Interviewer: What is the target, and where does the binder sit?

Designer: It is thiamine-phosphate synthase from Enterobacterales, an enzyme of vitamin B1 synthesis, and the sequence may cover just one domain. The site consists of a strand, its flanking loops and a neighbouring helix. The structures are computed, and every verdict on binding is a prediction from a modelled interface rather than a measurement.

Interviewer: The target sequence is MALLTFPATEQRLGLYPVVDSVEWIEHLLKAGVRTIQLRIKDLPEQAVESDIAHAIALGRHYQARLFINDYWQLAIKHCAYGVHLGQEDLDIARSSSDQQRAASSRTFHT

The starting design, a 67-residue minibinder, is QEEIYNLTVKDKRDPDAKVNARLVKTPDGNYFMYINGKGALSDKYWAEVMSFVRAVLRFVKERERRQ

A model of the two together, with the target as the first chain:
């Protein structure tokens, strides 16, 4: 695997909706929200890839900070703005590259 | 973490269709709004959730202006 780093976002997130569907993302973007997390839990990558790709495309269209929760490999594949990871998931994602500790913020640029 | 608001909107026509929205302030000064829902909401209940979202946006914007 090429060198992967997940530098933490340094900008304040502000209001940070965390939603479980692309439909919510589209409605929030139309309402003027520009920082959003897509959080789909406990599904295989194949089941969620099209939703993740669609969310990323919507985020790009509205020039929003759209974070993908947990599915960091798909986020990288589809060029997401960033990811949201727990410490355990972050440790796993970094195991193929330089190891660094992220103490608090869980949102990262890809 | 500090929970500031918690709202549940239910679609009367479908007892399994509901949306929960929680607003939480994190120790680092961000506001997480968790929105979880089952089923499709009718337009009335969708508008209710979006009204809450807009109110939260105003609330957070006012807090940021004073900082």
């Amino acid at each position: 695997m090429a060198l992967l780093t997940f530098p933490a976002t340094e900008q304040r997130l502000g209001l940070y909706p965390v939603v479980d569907s692309v439909e919510w993302i589209e409605h929030l973007l139309k309402a003027g929200v520009r920082t959003i997390q897509l959080r789909i839990k406990d599904l295989p990558e194949q089941a969620v890839e099209s939703d993740i790709a669609h969310a990323i495309a919507l985020g790009r269209h509205y020039q929003a900070r759209l974070f993908i929760n947990d599915y960091w490999q798909l986020a990288i594949k589809h060029c997401a703005y960033g990811v949201h990871l727990g410490q355990e998931d972050l440790d796993i994602a970094r195991s193929s590259s330089d190891q660094q500790r992220a103490a608090s913020s869980r949102t990262f640029h890809t | 973490q500090e929970e500031i608001y918690n709202l549940t909107v239910k679609d009367k026509r479908d007892p399994d269709a509901k949306v929960n929205a929680r607003l939480v302030k994190t120790p680092d000064g961000n506001y997480f709004m968790y929105i979880n829902g089952k089923g499709a909401l009718s337009d009335k209940y969708w508008a209710e959730v979006m009204s809450f979202v807009r109110a939260v946006l105003r609330f957070v914007k006012e807090r940021e202006r004073r900082q």

How do they meet?

Designer: The binder's third strand, Y31 to I35, forms backbone hydrogen bonds with target G14, Y16 and V18. Its helix lays W46, V49, V53, V56, L57 and V60 over a largely hydrophobic surface that includes target L15, W24 and L28. Each candidate is compared with the parent, the best design so far.

Interviewer: The first candidate is L23->R/W46->F. What do those binder residues touch?

Designer: L23 grazes target L15, while W46 rests against target E23, W24 and H27 and hydrogen-bonds to H27. The pair gives a predicted loss, with no reliable placement of the binder. Phenylalanine lacks tryptophan's ring NH, and arginine brings charge near a hydrophobic residue, so either could be responsible.

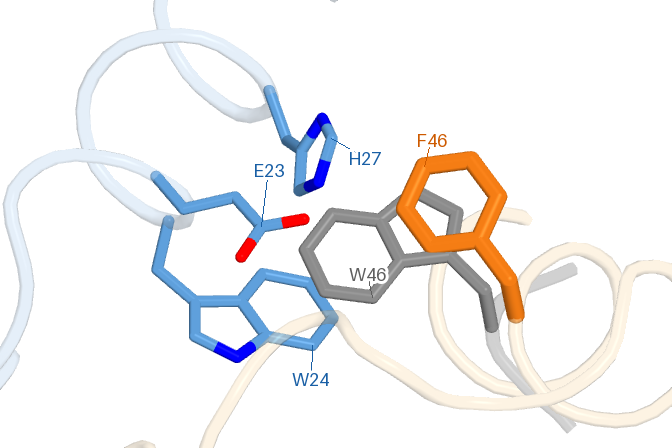
W46->F beside target E23, W24 and H27, with the old side chain gray, the new one orange and target residues blue. Throughout, dashed lines are the polar contacts of just the one model drawn; some don't hold up in repeat predictions, and the text doesn't count them.

Interviewer: What about Y31->A?

Designer: Binder Y31 makes backbone hydrogen bonds with target G14 and Y16 and leans on L15. Alanine brings a predicted loss and leaves the binding mode uncertain. It has the same backbone groups, so the ring probably helps hold this strand in place.

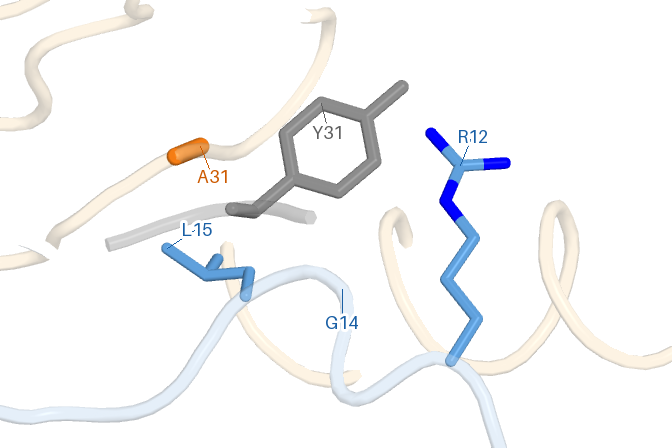
Y31->A with target R12, G14 and L15.

Interviewer: And N30->D/F32->K?

Designer: Binder N30 brushes target R12, L13 and G14, and F32 lies against target Y16 and H84. A loss is predicted, with no dependable docked structure. Trading an aromatic contact for a charged chain may be costly, but the aspartate's effect cannot be separated.

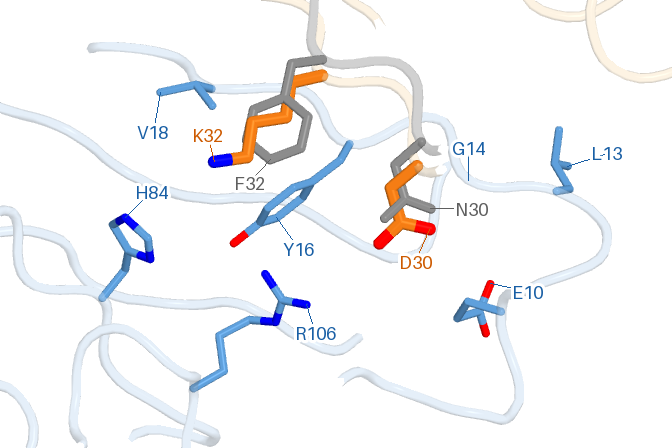
N30->D/F32->K with target residues including L13, G14, Y16 and H84.

Interviewer: How does V24->I fare?

Designer: Binder V24, on the second strand, has no consistent contact with the target. The result is a predicted gain, and this becomes the parent. Isoleucine stays clear of the target too, while binder F32 picks up target L13 and binder M33 loses target P17. Those shifts offer no clear explanation, though packing within the binder might improve.

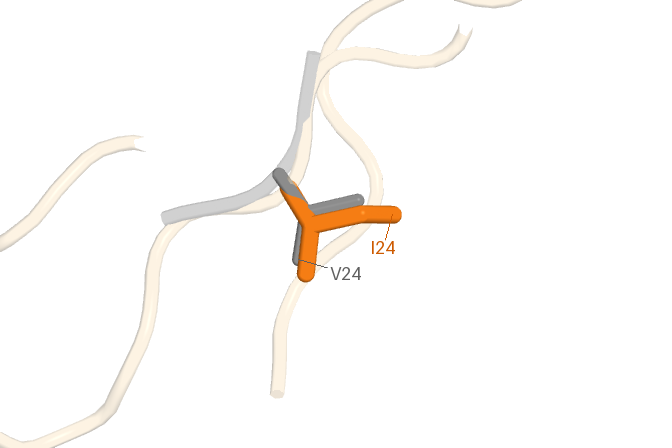
V24->I, with no target residue close enough to be drawn.

Interviewer: What happens with A40->V?

Designer: Binder A40 sits in a loop, just reaching target E23. Valine produces a predicted loss and makes no lasting target contact. So faint a change explains little; perhaps a branched side chain suits the loop poorly.

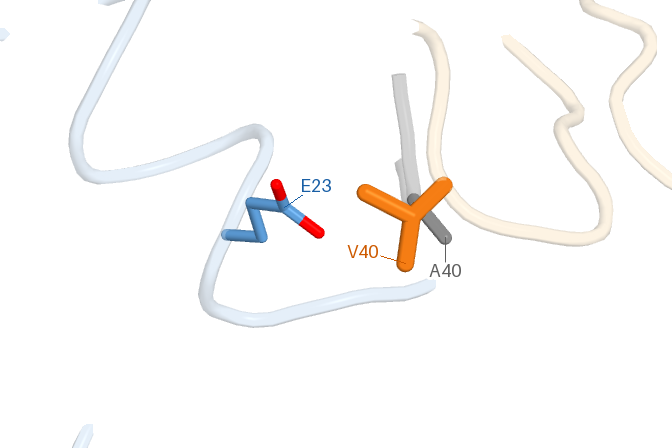
A40->V near target E23.

Interviewer: And Y34->R, in the third strand?

Designer: Binder Y34 covers target V18. Here the predicted loss is large, and the complex cannot be modelled with confidence. Arginine is probably a poor cover for valine, and nearby target R39 might repel it.

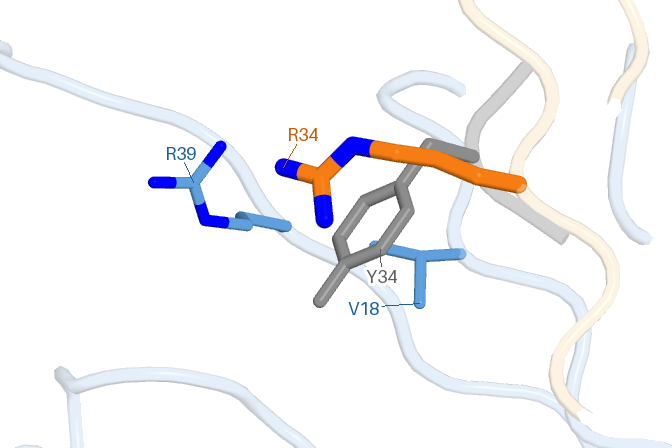
Y34->R with target V18 and R39.

Interviewer: What does V19->M do in the binder?

Designer: The valine there touches target W24. Methionine yields a predicted gain and is carried forward. It keeps that contact, while binder M50 now reaches target W24 and binder M33 regains target P17. Hydrogen bonds from binder G29 to target R12 and binder N30 to target G14 disappear. A longer, flexible chain may let the hydrophobic cluster settle better.

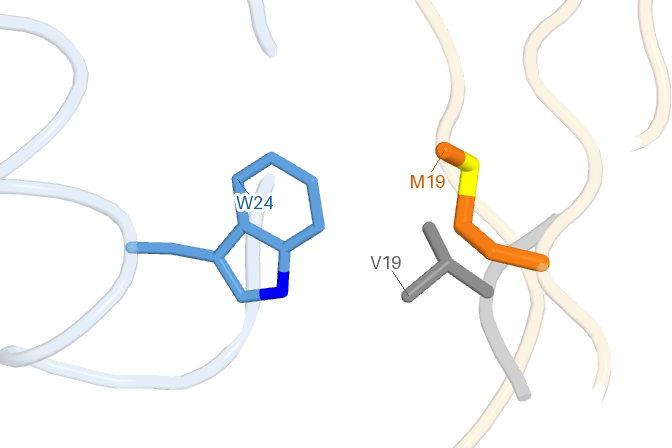
Binder V19->M against target W24.

Interviewer: How about V53->T?

Designer: Binder V53 sits against target L28. The substitution comes out as a predicted loss. Threonine only skims target L28, A31 and V33, and binder M50 loses L28 as well. The shapes are similar, so a hydroxyl replacing a methyl probably weakens packing in this oily patch.

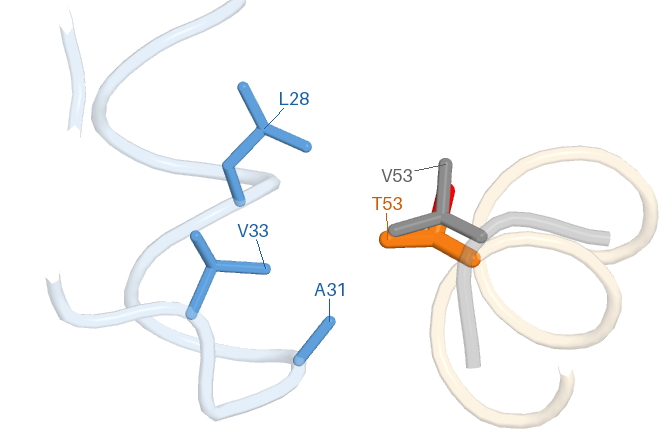
V53->T with target L28, A31 and V33.

Interviewer: Take Y31->S/E64->N.

Designer: Binder Y31 pairs with the backbone of target G14 and Y16 and contacts L15; binder E64 lightly touches target R12 and G14. Together they give a large predicted loss and no trustworthy arrangement. Removing the ring echoes the alanine result, although losing a negative charge near R12 could contribute.

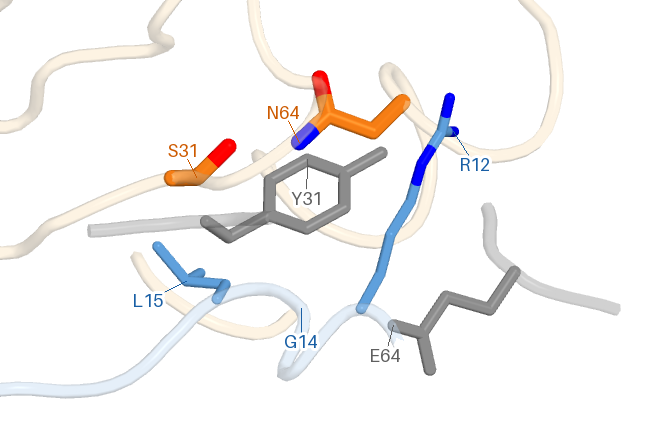
Y31->S/E64->N with target R12, G14 and L15.

Interviewer: What comes of L57->V?

Designer: In this parent, binder L57 contacts target L15, G32 and V33. The prediction is a loss. Valine retains only L15. Binder M33 loses target L15 and binder M50 loses target W24 and L28, although binder N30 recovers its bond to target G14. Valine seems too short to span this spot.

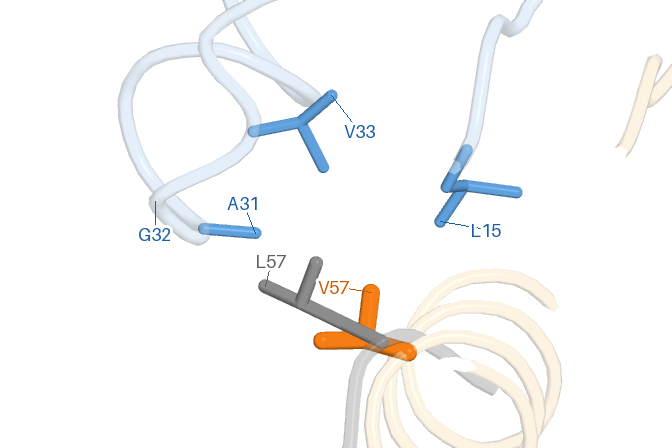
L57->V with target L15, A31, G32 and V33.

Interviewer: And N30->Q/Y34->F?

Designer: Binder N30 now nestles against target L13 and hydrogen-bonds to its backbone, while binder Y34 lies on target V18. A large predicted loss follows, with the binder's position unresolved. Glutamine's extra carbon could misplace the amide, or tyrosine's hydroxyl could matter in a way the contacts don't show.

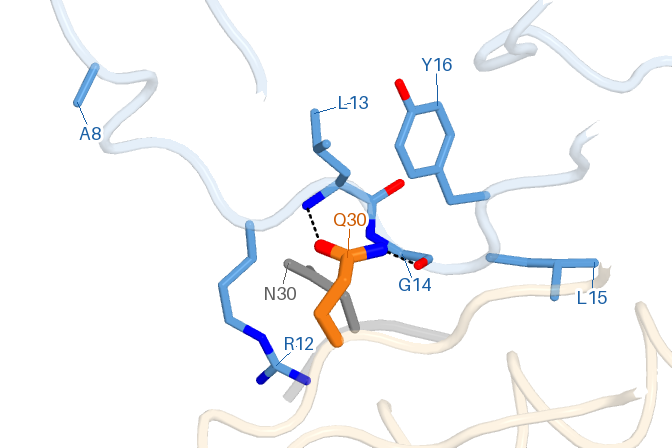
N30->Q with target residues including R12, L13 and G14.

Interviewer: What about I35->L?

Designer: Binder I35 contacts target V19 and W24. Leucine gives a predicted gain and joins the parent. It keeps both contacts, reaches target L28 and restores the backbone hydrogen bond with target V18 seen in the starting design. Moving the branch farther from the backbone probably lets side-chain packing and strand pairing coexist more easily.

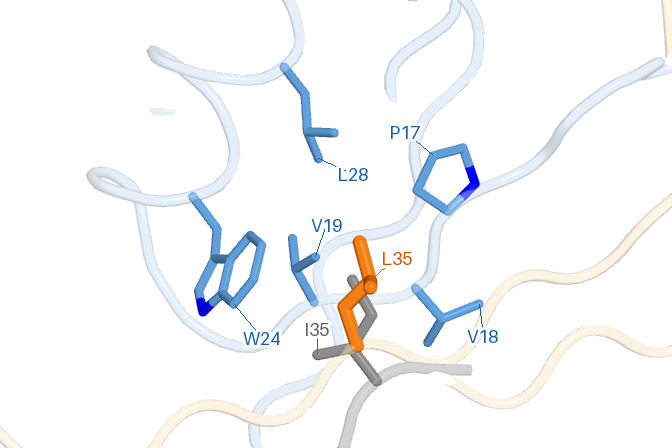
I35->L with target P17, V18, V19, W24 and L28.

Interviewer: How does L23->Y/R54->E compare?

Designer: Binder L23 has only a glancing contact with target L15, and binder R54 lies against target A31. This candidate shows a large predicted loss and no convincing docked position. A bulky ring might crowd the binder's interior, or the charge reversal might disturb its helix; the old contacts don't settle it.

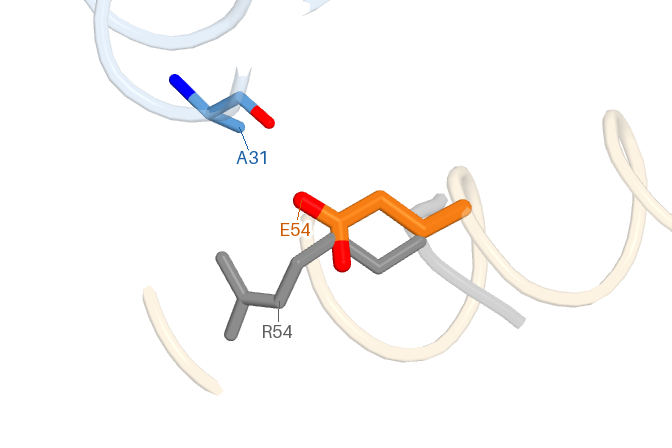
R54->E beside target A31.

Interviewer: And M33->F?

Designer: Binder M33 touches target L15 and P17, and its backbone pairs with Y16 and V18. Phenylalanine registers a predicted loss. The pairing and the L15 contact survive, but P17 is lost. Binder M50 loses target W24 and A31, and binder Y31 stops packing against target G14. Hydrogen bonds appear from binder N30 to target G14 and binder W46 to target E23, yet apparently cannot offset a rigid ring's poorer fit.

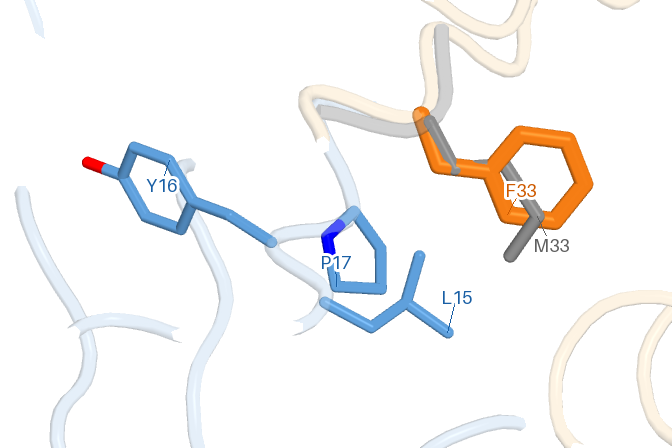
M33->F with target L15, Y16 and P17.

Interviewer: What happens with V53->A?

Designer: This again replaces the binder valine resting on target L28. The predicted loss is large, and no well-defined complex emerges. Alanine presumably leaves a gap. Taken with threonine, this suggests the position needs both bulk and nonpolar character.

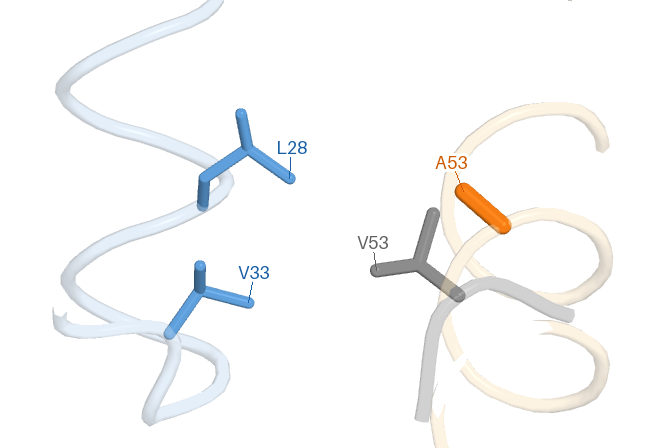
V53->A with target L28 and V33.

Interviewer: Consider Y34->I/L35->F.

Designer: Binder Y34 contacts target V18; binder L35 bonds to the V18 backbone and touches target V19, W24 and L28. The outcome is a large predicted loss. Isoleucine hardly reaches V18. Phenylalanine contacts target P17, V19 and W24 but gives up L28 and the backbone bond, while binder L57 picks up target G32. The strand probably sits less well, through either substitution or both.

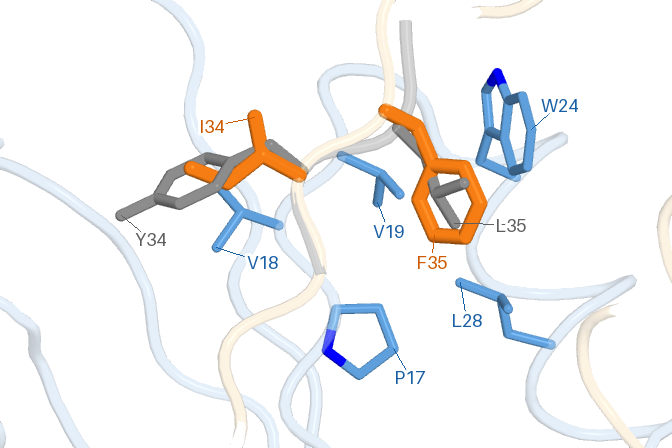
Y34->I/L35->F with target P17, V18, V19, W24 and L28.

Interviewer: And L57->K/R66->L?

Designer: Binder L57 now touches only target L15, and binder R66 makes no persistent contact. This pair earns a predicted gain and becomes the parent. Lysine keeps L15 and adds a hydrogen bond to the backbone of target G32, while L66 stays off the target. Packing of binder Y31 on target G14 and binder R54 on target A31 drops away. Lysine plausibly combines a greasy stem with a polar tip, a reach valine lacks, but neither substitution can be credited alone.

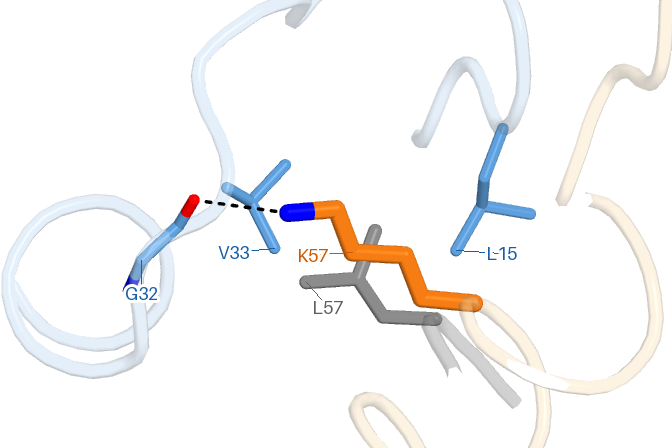
L57->K with target L15, G32 and V33.

Interviewer: What does Q67->E do?

Designer: Q67, at the binder's tail, makes passing contact with target R12. Predicted binding is essentially unchanged, so the parent stays. Glutamate forms no stable contact, perhaps because the tail is too mobile to hold a salt bridge.

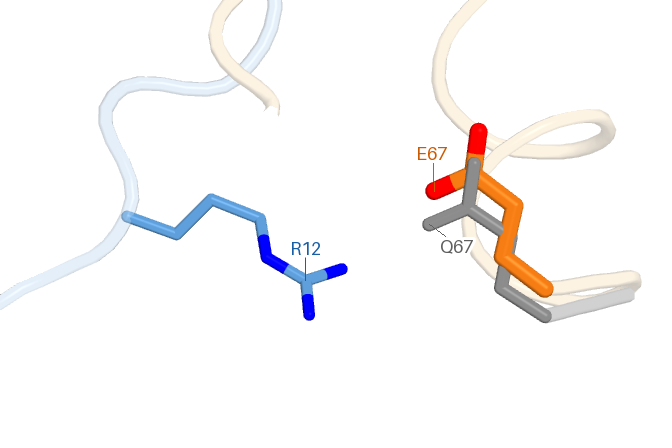
Q67->E near target R12.

Interviewer: And F32->Y?

Designer: Binder F32 rests on target Y16 and H84. There is no appreciable predicted gain or loss, and phenylalanine is retained. Tyrosine makes the same contacts, suggesting that the ring does the work and the hydroxyl is merely tolerated.

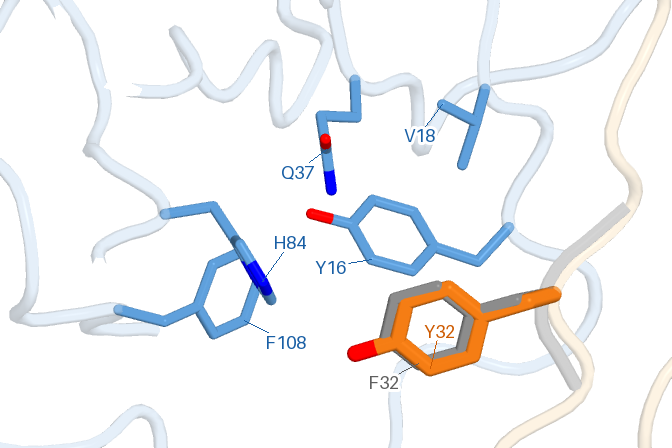
F32->Y with target residues including Y16, V18 and H84.

Interviewer: Which design is best overall?

Designer: The one carrying V19->M/V24->I/I35->L/L57->K/R66->L, a large predicted gain over the start with a confidently modelled interface. Its sequence is QEEIYNLTVKDKRDPDAKMNARLIKTPDGNYFMYLNGKGALSDKYWAEVMSFVRAVKRFVKERERLQ

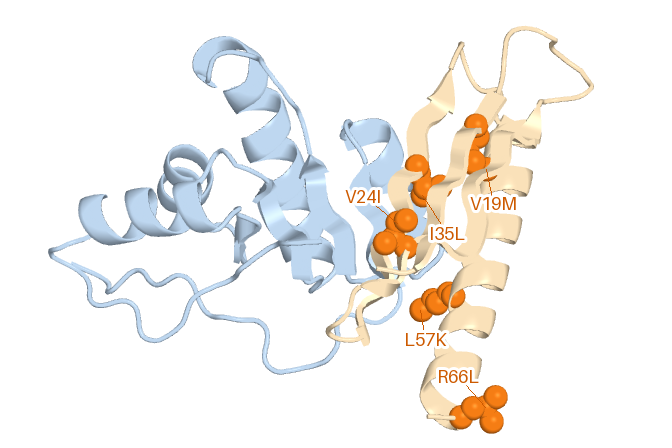
The final complex, with the target pale blue, the binder pale orange and side chains that differ from the start as orange spheres.

Interviewer: So what does this target want from a binder?

Designer: The predictions favor a strand paired with the backbone of target Y16 and V18, beside a helix covering target L15, W24 and L28. Along the binder's strand, they favor tyrosine at 31 and 34, either phenylalanine or tyrosine at 32, flexible methionine at 33 and leucine at 35. Binder N30 anchors one end at target L13, though its role is never isolated. On the second strand, methionine at 19 and isoleucine at 24 are preferred, perhaps for indirect reasons.

On the binder's helix, W46, V49 and M50 gather around target W24, V53 meets target L28, and V56 and V60 cover target L15. Position 57 appears to suit a long chain, with lysine able to reach the backbone of target G32.

The predictions argue against small side chains at binder 31, arginine at 34, phenylalanine at 33, a smaller or polar residue at 53, and valine at 40 or 57. Close hydrophobic fit around the paired strand seems to matter most, and extra hydrogen bonds do not reliably compensate for losing it.